The target is a PRC-barrel domain-containing protein from unclassified Theionarchaea.

Target sequence (residues cited without a prefix): MKAKELMGRKVYDKDAIEIGKVSDLEIDVSSFTIQKIYIKSGMMSGHHVTPQDVDRIGDSLILKIAKGELKT

Starting antibody Fv (heavy chain H: and light chain L:, each numbered sequentially): VH: EVQLVESGGGLIQPGGSLRLSCAASGLILSDYAISWVRQAPGKGLEWVSVLTDLGSADYAGSVKGRFTISRDNSKNTLYLQMNSLRAEDTAVYYCARISLEHGMDVWGQGTTVTVSS VL: DIQMTQSPSSLSASVGDRVTITCRASQSISKKLNWYQQKPGKAPKLLIYAASSLQSGVPSRFSGSGSGTDFTLTISSLQPEDFATYYCQQDYRFPRITFGPGTKVDIK

Predicted structure:
């Protein structure tokens, strides 16, 4: 999957609660690994998760964790 | 006690319109993803539509463009607007809460829609 | 969309029998499979979620297993109240979920 294809995908938590859409990826350039996945919901809110927080990727990103466990 | 109650079913001619309601008590609908699921007489369960807590909607291909899911938060009620009804839309329509960790654990009793000349 | 199939489409069994119902997904859905029981004129009732987790209040004679594409619902000793139709359902591709066609369990 190309990183560009991940952008704008809807993100749901483990309870089908909509978090937002993937807005950016934070990459460690020394290892070429994804460190954070940024998620935006509207103009004023943002969250991030790590790859370990992701349960699966399909048409949407599904998290292993609940919305209340998210980092801003 | 958590409850979902569907209403608005009835007999309608092909090409007609009907709006179903799903009223919730004991839960706030805007905190959950809620789905419509239908069952034609003597047939299996068919997913129809889902509305997320943020108001994003998705539809089965068989109803896309004809059905619209929506919610009125002040009334704690989910709706299914059904336009251009066809005989194959005849079914019992259920609303149900979705959790990806715990499945569809709360269902209404259903409301019956009959599309017949 | 992910297609779900169930086998058998119907079966007849006696009280006390061990009953096994299978569900197959057209692609891997990991363990994202739920099982529902439905009696005539009633709404479906969740039995099993996440392939093998028993819903609260469901008797321990019900069990689920499987991962990937092949899943099984087992009733270890069929009771009179278990005569119903059983549906599998995937939520792997939420928001687009799909149900299996159902397996009817009748009294012999």
């Amino acid at each position: 999957m190309k990183a560009k294809e991940l952008m704008g995908r809807k993100v749901y938590d483990k309870d089908a609660i909509e978090i937002g859409k993937v807005s950016d990826l934070e990459i460690d350039v020394s290892s070429f690994t994804i460190q954070k996945i940024y998620i935006k919901s509207g103009m004023m809110s943002g969250h991030h998760v790590t790859p370990q927080d992701v349960d699966r990727i399909g048409d949407s990103l599904i998290l292993k964790i609940a919305k209340g466990e998210l980092k801003t | 006690e958590v409850q979902l109650v569907e209403s608005g079913g009835g007999l309608i001619q092909p090409g007609g319109s009907l709006r179903l309601s799903c009223a919730a008590s004991g839960l706030i609908l805007s905190d959950y993803a809620i789905s419509w699921v239908r069952q034609a007489p003597g047939k299996g369960l068919e997913w129809v539509s889902v509305l997320t807590d943020l108001g994003s909607a998705d539809y089965a291909g068989s109803v896309k463009g004809r059905f619209t899911i929506s919610r009125d938060n002040s009334k704690n009620t989910l709706y299914l607007q059904m336009n251009s009804l066809r005989a194959e839309d005849t079914a019992v329509y259920y609303c149900a809460r979705i959790s990806l960790e715990h499945g569809m654990d709360v269902w209404g009793q259903g409301t019956t829609v009959t599309v017949s000349s | 969309d992910i297609q779900m199939t169930q086998s058998p489409s119907s079966l007849s069994a006696s009280v006390g029998d061990r009953v096994t119902i299978t569900c197959r997904a057209s692609q891997s859905i990991s363990k994202k499979l739920n099982w529902y029981q439905q009696k005539p004129g009633k709404a479906p009732k969740l039995l099993i979620y996440a392939a093998s987790s028993l819903q609260s209040g469901v008797p321990s004679r019900f069990s689920g297993s499987g991962s990937g594409t092949d899943f099984t619902l087992t009733i270890s000793s069929l009771q009179p109240e278990d005569f119903a139709t059983y549906y599998c359902q995937q939520d792997y591709r939420f928001p687009r979920i799909t149900f299996g066609p159902g397996t009817k369990v009748d009294i012999k």

Every structure and outcome here comes from computational prediction, with nothing measured in a lab.

## Variant 1: L:K32Y

L:Lys32 in CDR-L1 forms a salt bridge with the target's Asp55 and lies against the similarly charged Arg56. What happens with tyrosine here?

Prediction: Modelled binding stays about the same, so the starting design remains the incumbent, the best so far. The tyrosine's contacts are too uncertain to explain why.

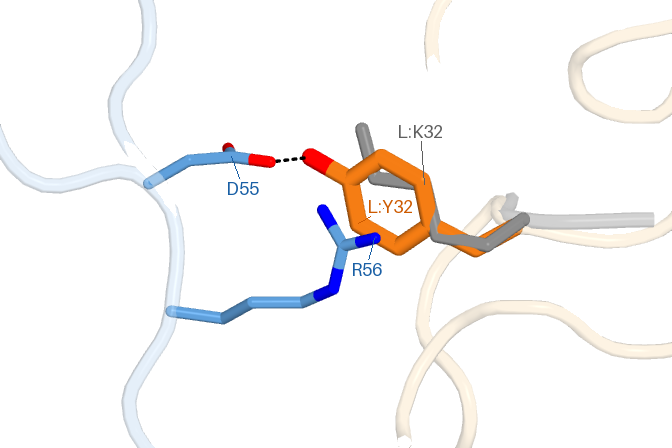
L:K32Y beside Asp55 and Arg56, with the old side chain gray, the new one orange and target residues blue. These views use one predicted model apiece and draw its polar contacts as dashes; the description keeps to bonds found in a majority of the models.

## Variant 2: L:K32N

Can a short, neutral asparagine stand in for that lysine next to Asp55 and Arg56?

Prediction: The swap is predicted to diminish binding and is dropped. No reliable pose emerges, though asparagine may be too short to engage these residues.

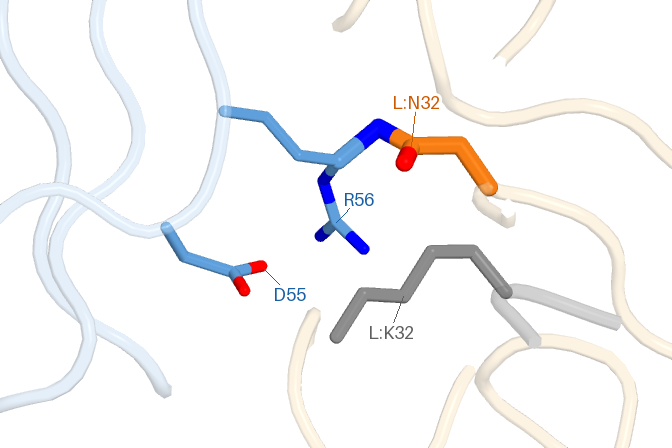
L:K32N with the target's Asp55 and Arg56.

## Variant 3: L:F94V

L:Phe94 in CDR-L3 rests against Tyr12 and Ala16. How does a smaller hydrophobic residue, valine, fare?

Prediction: Valine is expected to diminish binding, so phenylalanine stays. The structure is uncertain, but valine probably covers less of this patch.

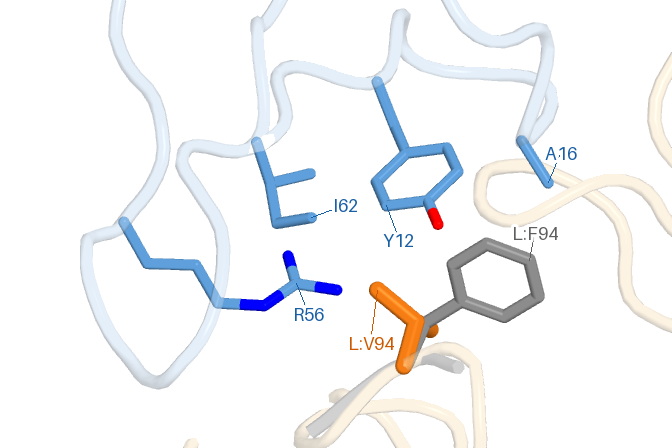
L:F94V among the target's Tyr12, Ala16, Arg56 and Ile62.

## Variant 4: H:T52S

H:Thr52 in CDR-H2 touches Tyr12 and hydrogen-bonds to Glu18. What follows when serine keeps the hydroxyl but omits the methyl group?

Prediction: This swap is predicted to boost binding, and the variant becomes the incumbent. H:Ser52 keeps the hydrogen bond and leans on Glu18 instead of Tyr12. Lys10 gains a salt bridge with H:Asp58 and a hydrogen bond to the H:Ala57 backbone, while the L:Phe94 backbone bonds to Ser60. Hydrogen bonds from H:Ser56 to Glu18 and from CDR-H3 to Lys14 and Asp15 disappear. The smaller residue may let the interface settle differently.

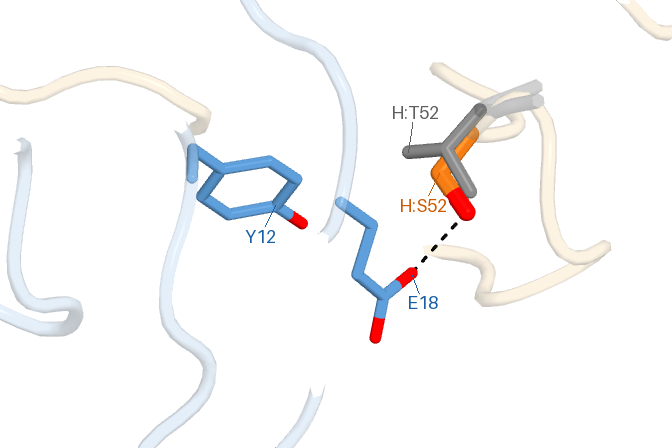
H:T52S near the target's Tyr12 and Glu18.

## Variant 5: H:D53N

H:Asp53 in CDR-H2 contacts Ile17 and hydrogen-bonds to the backbone of Glu18. What does its neutral counterpart, asparagine, do?

Prediction: A boost in binding is predicted, and the swap is carried forward. H:Asn53 retains those contacts and also packs against Glu18. Removing a negative charge beside this glutamate likely eases repulsion.

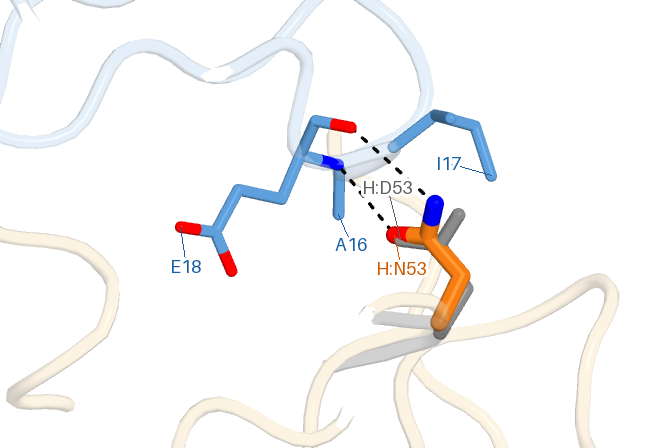
H:D53N alongside the target's Ala16, Ile17 and Glu18.

## Variant 6: H:S99G and L:K32Y

H:Ser99 in CDR-H3 only grazes Asp15, while L:Lys32 still pairs with Asp55 and lies against Arg56. What if they become glycine and tyrosine, respectively?

Prediction: Together they are predicted to boost binding, and both join the incumbent. L:Tyr32 hydrogen-bonds to Asp55 and Arg56 and packs against the arginine, while H:Gly99 remains marginal. H:Ser56 switches its hydrogen bond from Lys10 to Glu18, L:Pro95 meets Tyr12, and CDR-H3 loses some packing.

Less repulsion at Arg56 or a more flexible CDR-H3 could contribute. L:K32Y alone made little difference in the starting design, but the background has since changed, so neither swap can claim the credit.

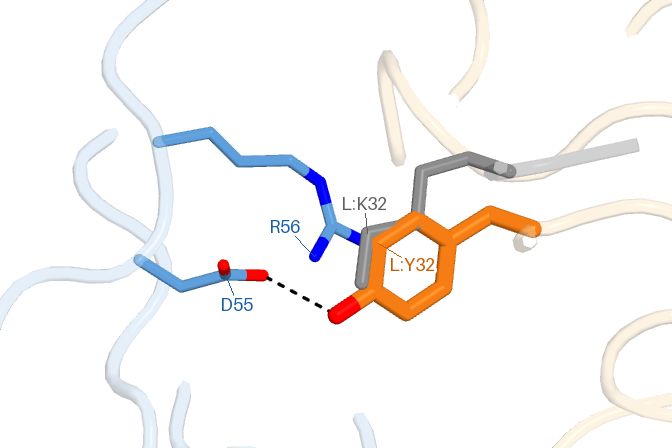
L:K32Y with the target's Asp55 and Arg56.

## Variant 7: H:S52N

H:Ser52 sits against Glu18 and hydrogen-bonds to it. How does asparagine, another hydrogen-bond donor, compare?

Prediction: It is predicted to diminish binding sharply, and serine stays. The new residue cannot be placed with confidence. Since serine also outperforms threonine, space here may be tight.

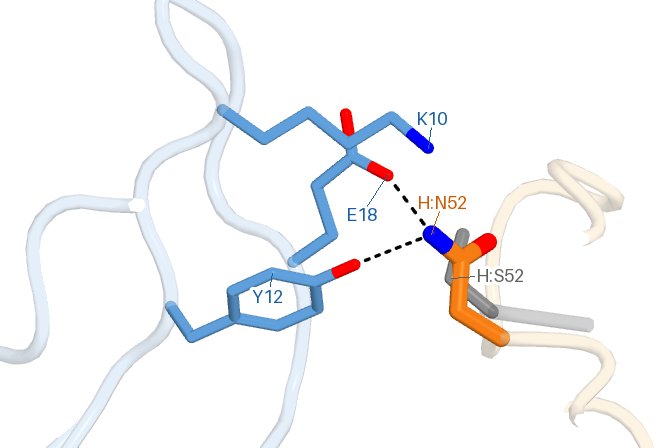
H:S52N near the target's Lys10, Tyr12 and Glu18.

## Variant 8: H:D31Q and H:N53L

H:Asp31 in CDR-H1 just brushes Ile17, while H:Asn53 lies against Ile17 and Glu18 and bonds to the latter's backbone. What comes of glutamine at H:31 with leucine at H:53?

Prediction: The pair greatly diminishes predicted binding and is discarded. There is no dependable structure to inspect. Leucine's side chain cannot hydrogen-bond, a plausible cost, but the glutamine may share responsibility.

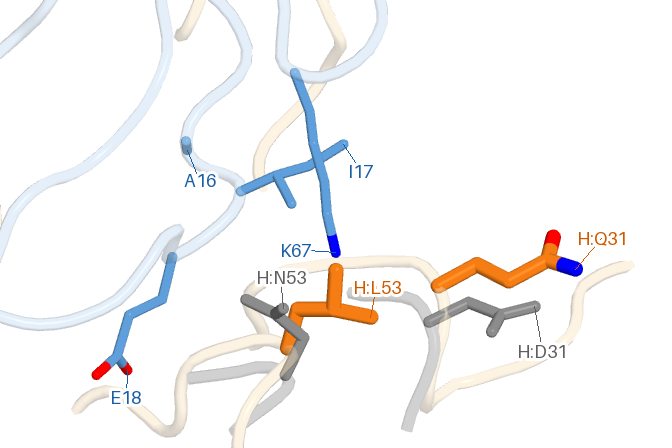
H:N53L and H:D31Q with the target's Ala16, Ile17, Glu18 and Lys67.

## Variant 9: H:G99A and L:Y92K

H:Gly99 scarcely reaches Asp15. L:Tyr92 in CDR-L3 lies along Arg56 and makes a backbone hydrogen bond to it. What do alanine at H:99 and lysine at L:92 bring?

Prediction: Binding is expected to diminish steeply, so the incumbent stands. H:Ala99 remains peripheral, L:Lys92 hardly meets Arg56, and L:Tyr32 loses its hydrogen bond to that arginine. Trading an aromatic ring for a positive charge beside Arg56 is a likely problem, although the swaps are not tested separately.

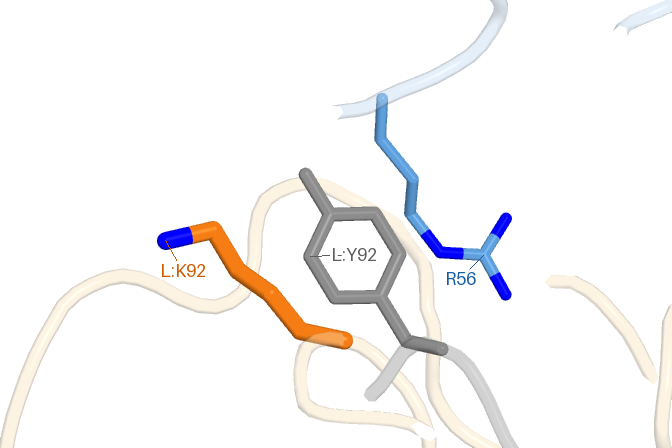
L:Y92K beside the target's Arg56.

## Variant 10: L:R93G

L:Arg93 in CDR-L3 forms a salt bridge with Asp59. What happens when glycine removes the side chain?

Prediction: Computed binding is essentially unchanged, and the incumbent keeps arginine. L:Gly93 makes no lasting contact with the target, suggesting that the salt bridge adds little, as is common when water competes for the charges.

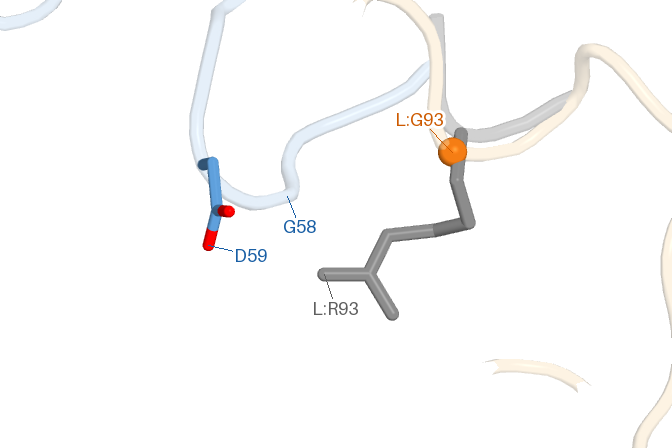
L:R93G near the target's Gly58 and Asp59.

## Variant 11: L:Y32D

L:Tyr32 hydrogen-bonds to Asp55 and Arg56 and rests on the latter. How does aspartate suit these oppositely charged neighbors?

Prediction: The swap is predicted to diminish binding and is left behind. L:Asp32 gains a salt bridge with Arg56 but sits close to the negative Asp55. That repulsion and the lost packing probably outweigh the new bridge, consistent with the setback for the similarly short asparagine.

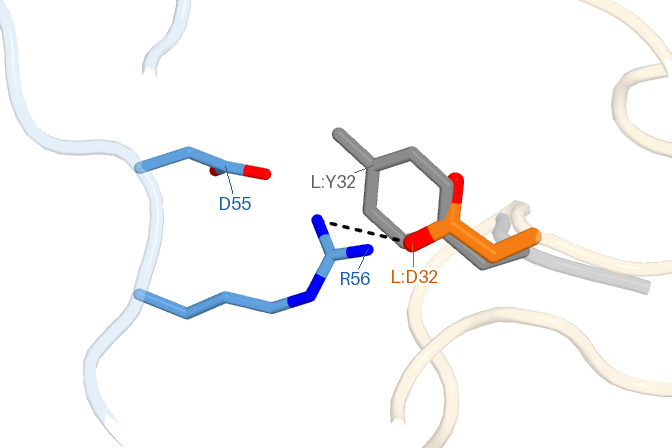
L:Y32D with the target's Asp55 and Arg56.

## Variant 12: H:D58Q and L:F94M

H:Asp58 in CDR-H2 has a salt bridge with Lys10, and L:Phe94 covers Tyr12 and Ala16. What if they become glutamine and methionine, respectively?

Prediction: Modelled binding is greatly diminished, and neither swap is kept. H:Gln58 has no stable target contact, and the H:Ala57 backbone releases Lys10. L:Met94 touches Ala16 and Ile62 but leaves Tyr12. The missing salt bridge, the missing aromatic contact or both could be responsible.

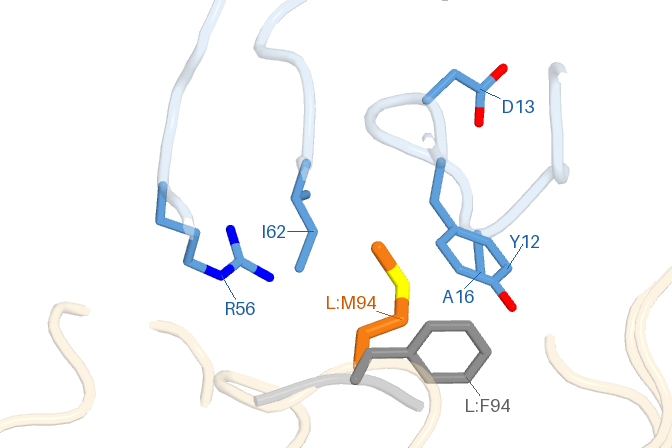
L:F94M among the target's Tyr12, Asp13, Ala16, Arg56 and Ile62.

## Variant 13: H:L100K

H:Leu100 in CDR-H3 lies against Asp15. What does a positively charged lysine do near this acid?

Prediction: Little change in binding is expected, so leucine stays. H:Lys100 only skims Asp15 and forms no salt bridge. Shifts elsewhere may offset each other, with H:Ile98 reaching Ala16, for example, and L:Pro95 leaving Tyr12.

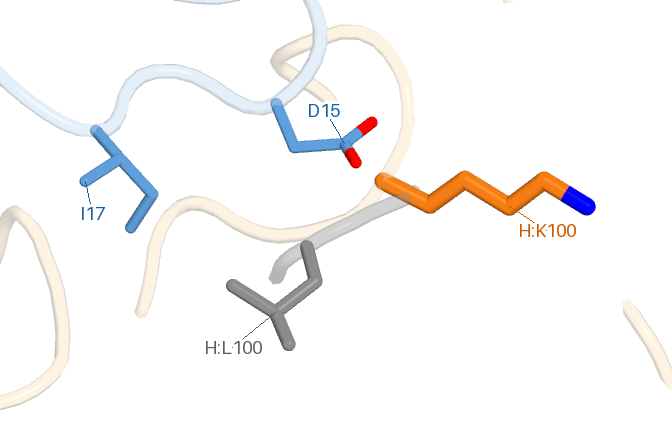
H:L100K near the target's Asp15 and Ile17.

## Variant 14: H:H102Y

H:His102 in CDR-H3 hydrogen-bonds to the backbone of Lys14 and contacts Asp15. How does tyrosine's larger ring fare?

Prediction: Tyrosine is predicted to boost binding, giving a new incumbent. H:Tyr102 bonds to the backbone of Asp13 and spreads across Lys14, Asp15, Ala16 and Ile62. H:Ile98 gains contact with Ala16 and L:Asp91 forms a salt bridge with Arg56, while H:Leu100 and L:Pro95 lose their packing. Broader coverage of the target's loop and the nearby strand likely explains the gain.

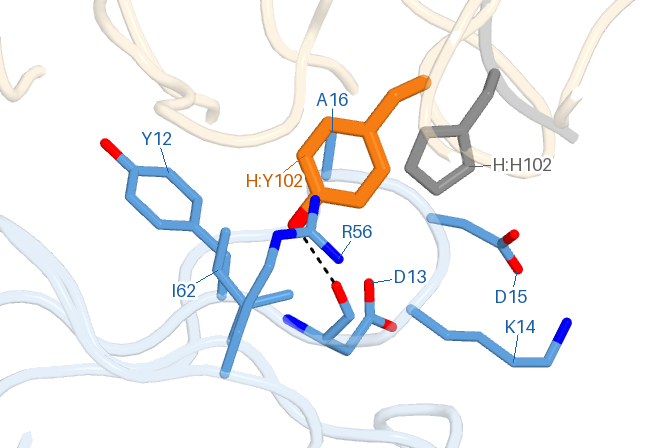
H:H102Y with target residues including Asp13, Lys14, Asp15, Ala16 and Ile62.

## Variant 15: H:I98L

H:Ile98 in CDR-H3 rests on Ala16. Does leucine's different branching matter?

Prediction: Predicted binding holds roughly level, and isoleucine is retained. H:Leu98 also packs against Ala16, so either shape seems to serve.

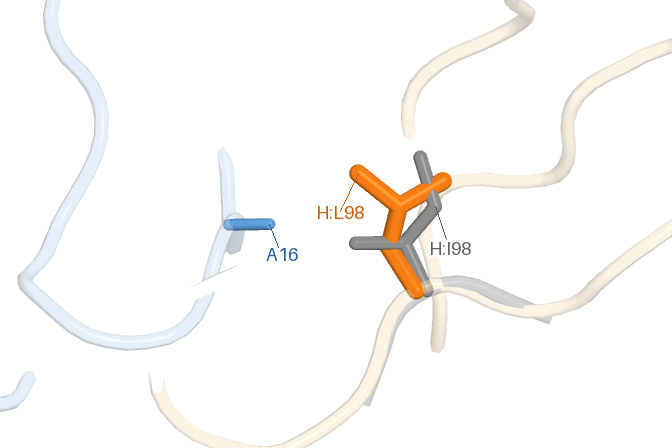
H:I98L beside the target's Ala16.

## The resulting design

The best design overall is variant 14, carrying H:T52S, H:D53N, H:S99G, H:H102Y and L:K32Y. Together, these swaps are predicted to boost binding greatly over the start, and the interface is modelled with confidence.

Final sequence: VH: EVQLVESGGGLIQPGGSLRLSCAASGLILSDYAISWVRQAPGKGLEWVSVLSNLGSADYAGSVKGRFTISRDNSKNTLYLQMNSLRAEDTAVYYCARIGLEYGMDVWGQGTTVTVSS VL: DIQMTQSPSSLSASVGDRVTITCRASQSISKYLNWYQQKPGKAPKLLIYAASSLQSGVPSRFSGSGSGTDFTLTISSLQPEDFATYYCQQDYRFPRITFGPGTKVDIK

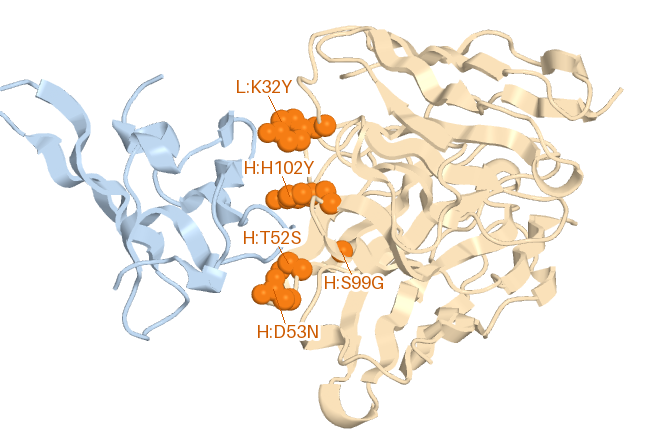
The whole final complex, with the target pale blue, the binder pale orange and side chains that differ from the start as orange spheres.

## What this target wants from a binder

Around the target's Ile17 and Glu18, the predictions favor compact, neutral hydrogen-bonding residues: serine at H:52 and asparagine at H:53. They also favor aromatic rings, with H:Tyr102 over the Asp13 to Ala16 loop and Ile62, and L:Phe94 against Tyr12 and Ala16.

Beside Asp55 and Arg56, L:32 appears to need a long side chain with a polar tip, and the best design combines tyrosine there with H:Gly99. L:Tyr92 on Arg56 and H:Asp58 opposite Lys10 look worth keeping, although each is changed only alongside another swap. H:98, H:100 and L:93 tolerate the replacements tried.

The predictions argue against enlarging H:52, placing a negative charge at H:53, shortening L:32 to asparagine or aspartate, and giving up the ring at L:94.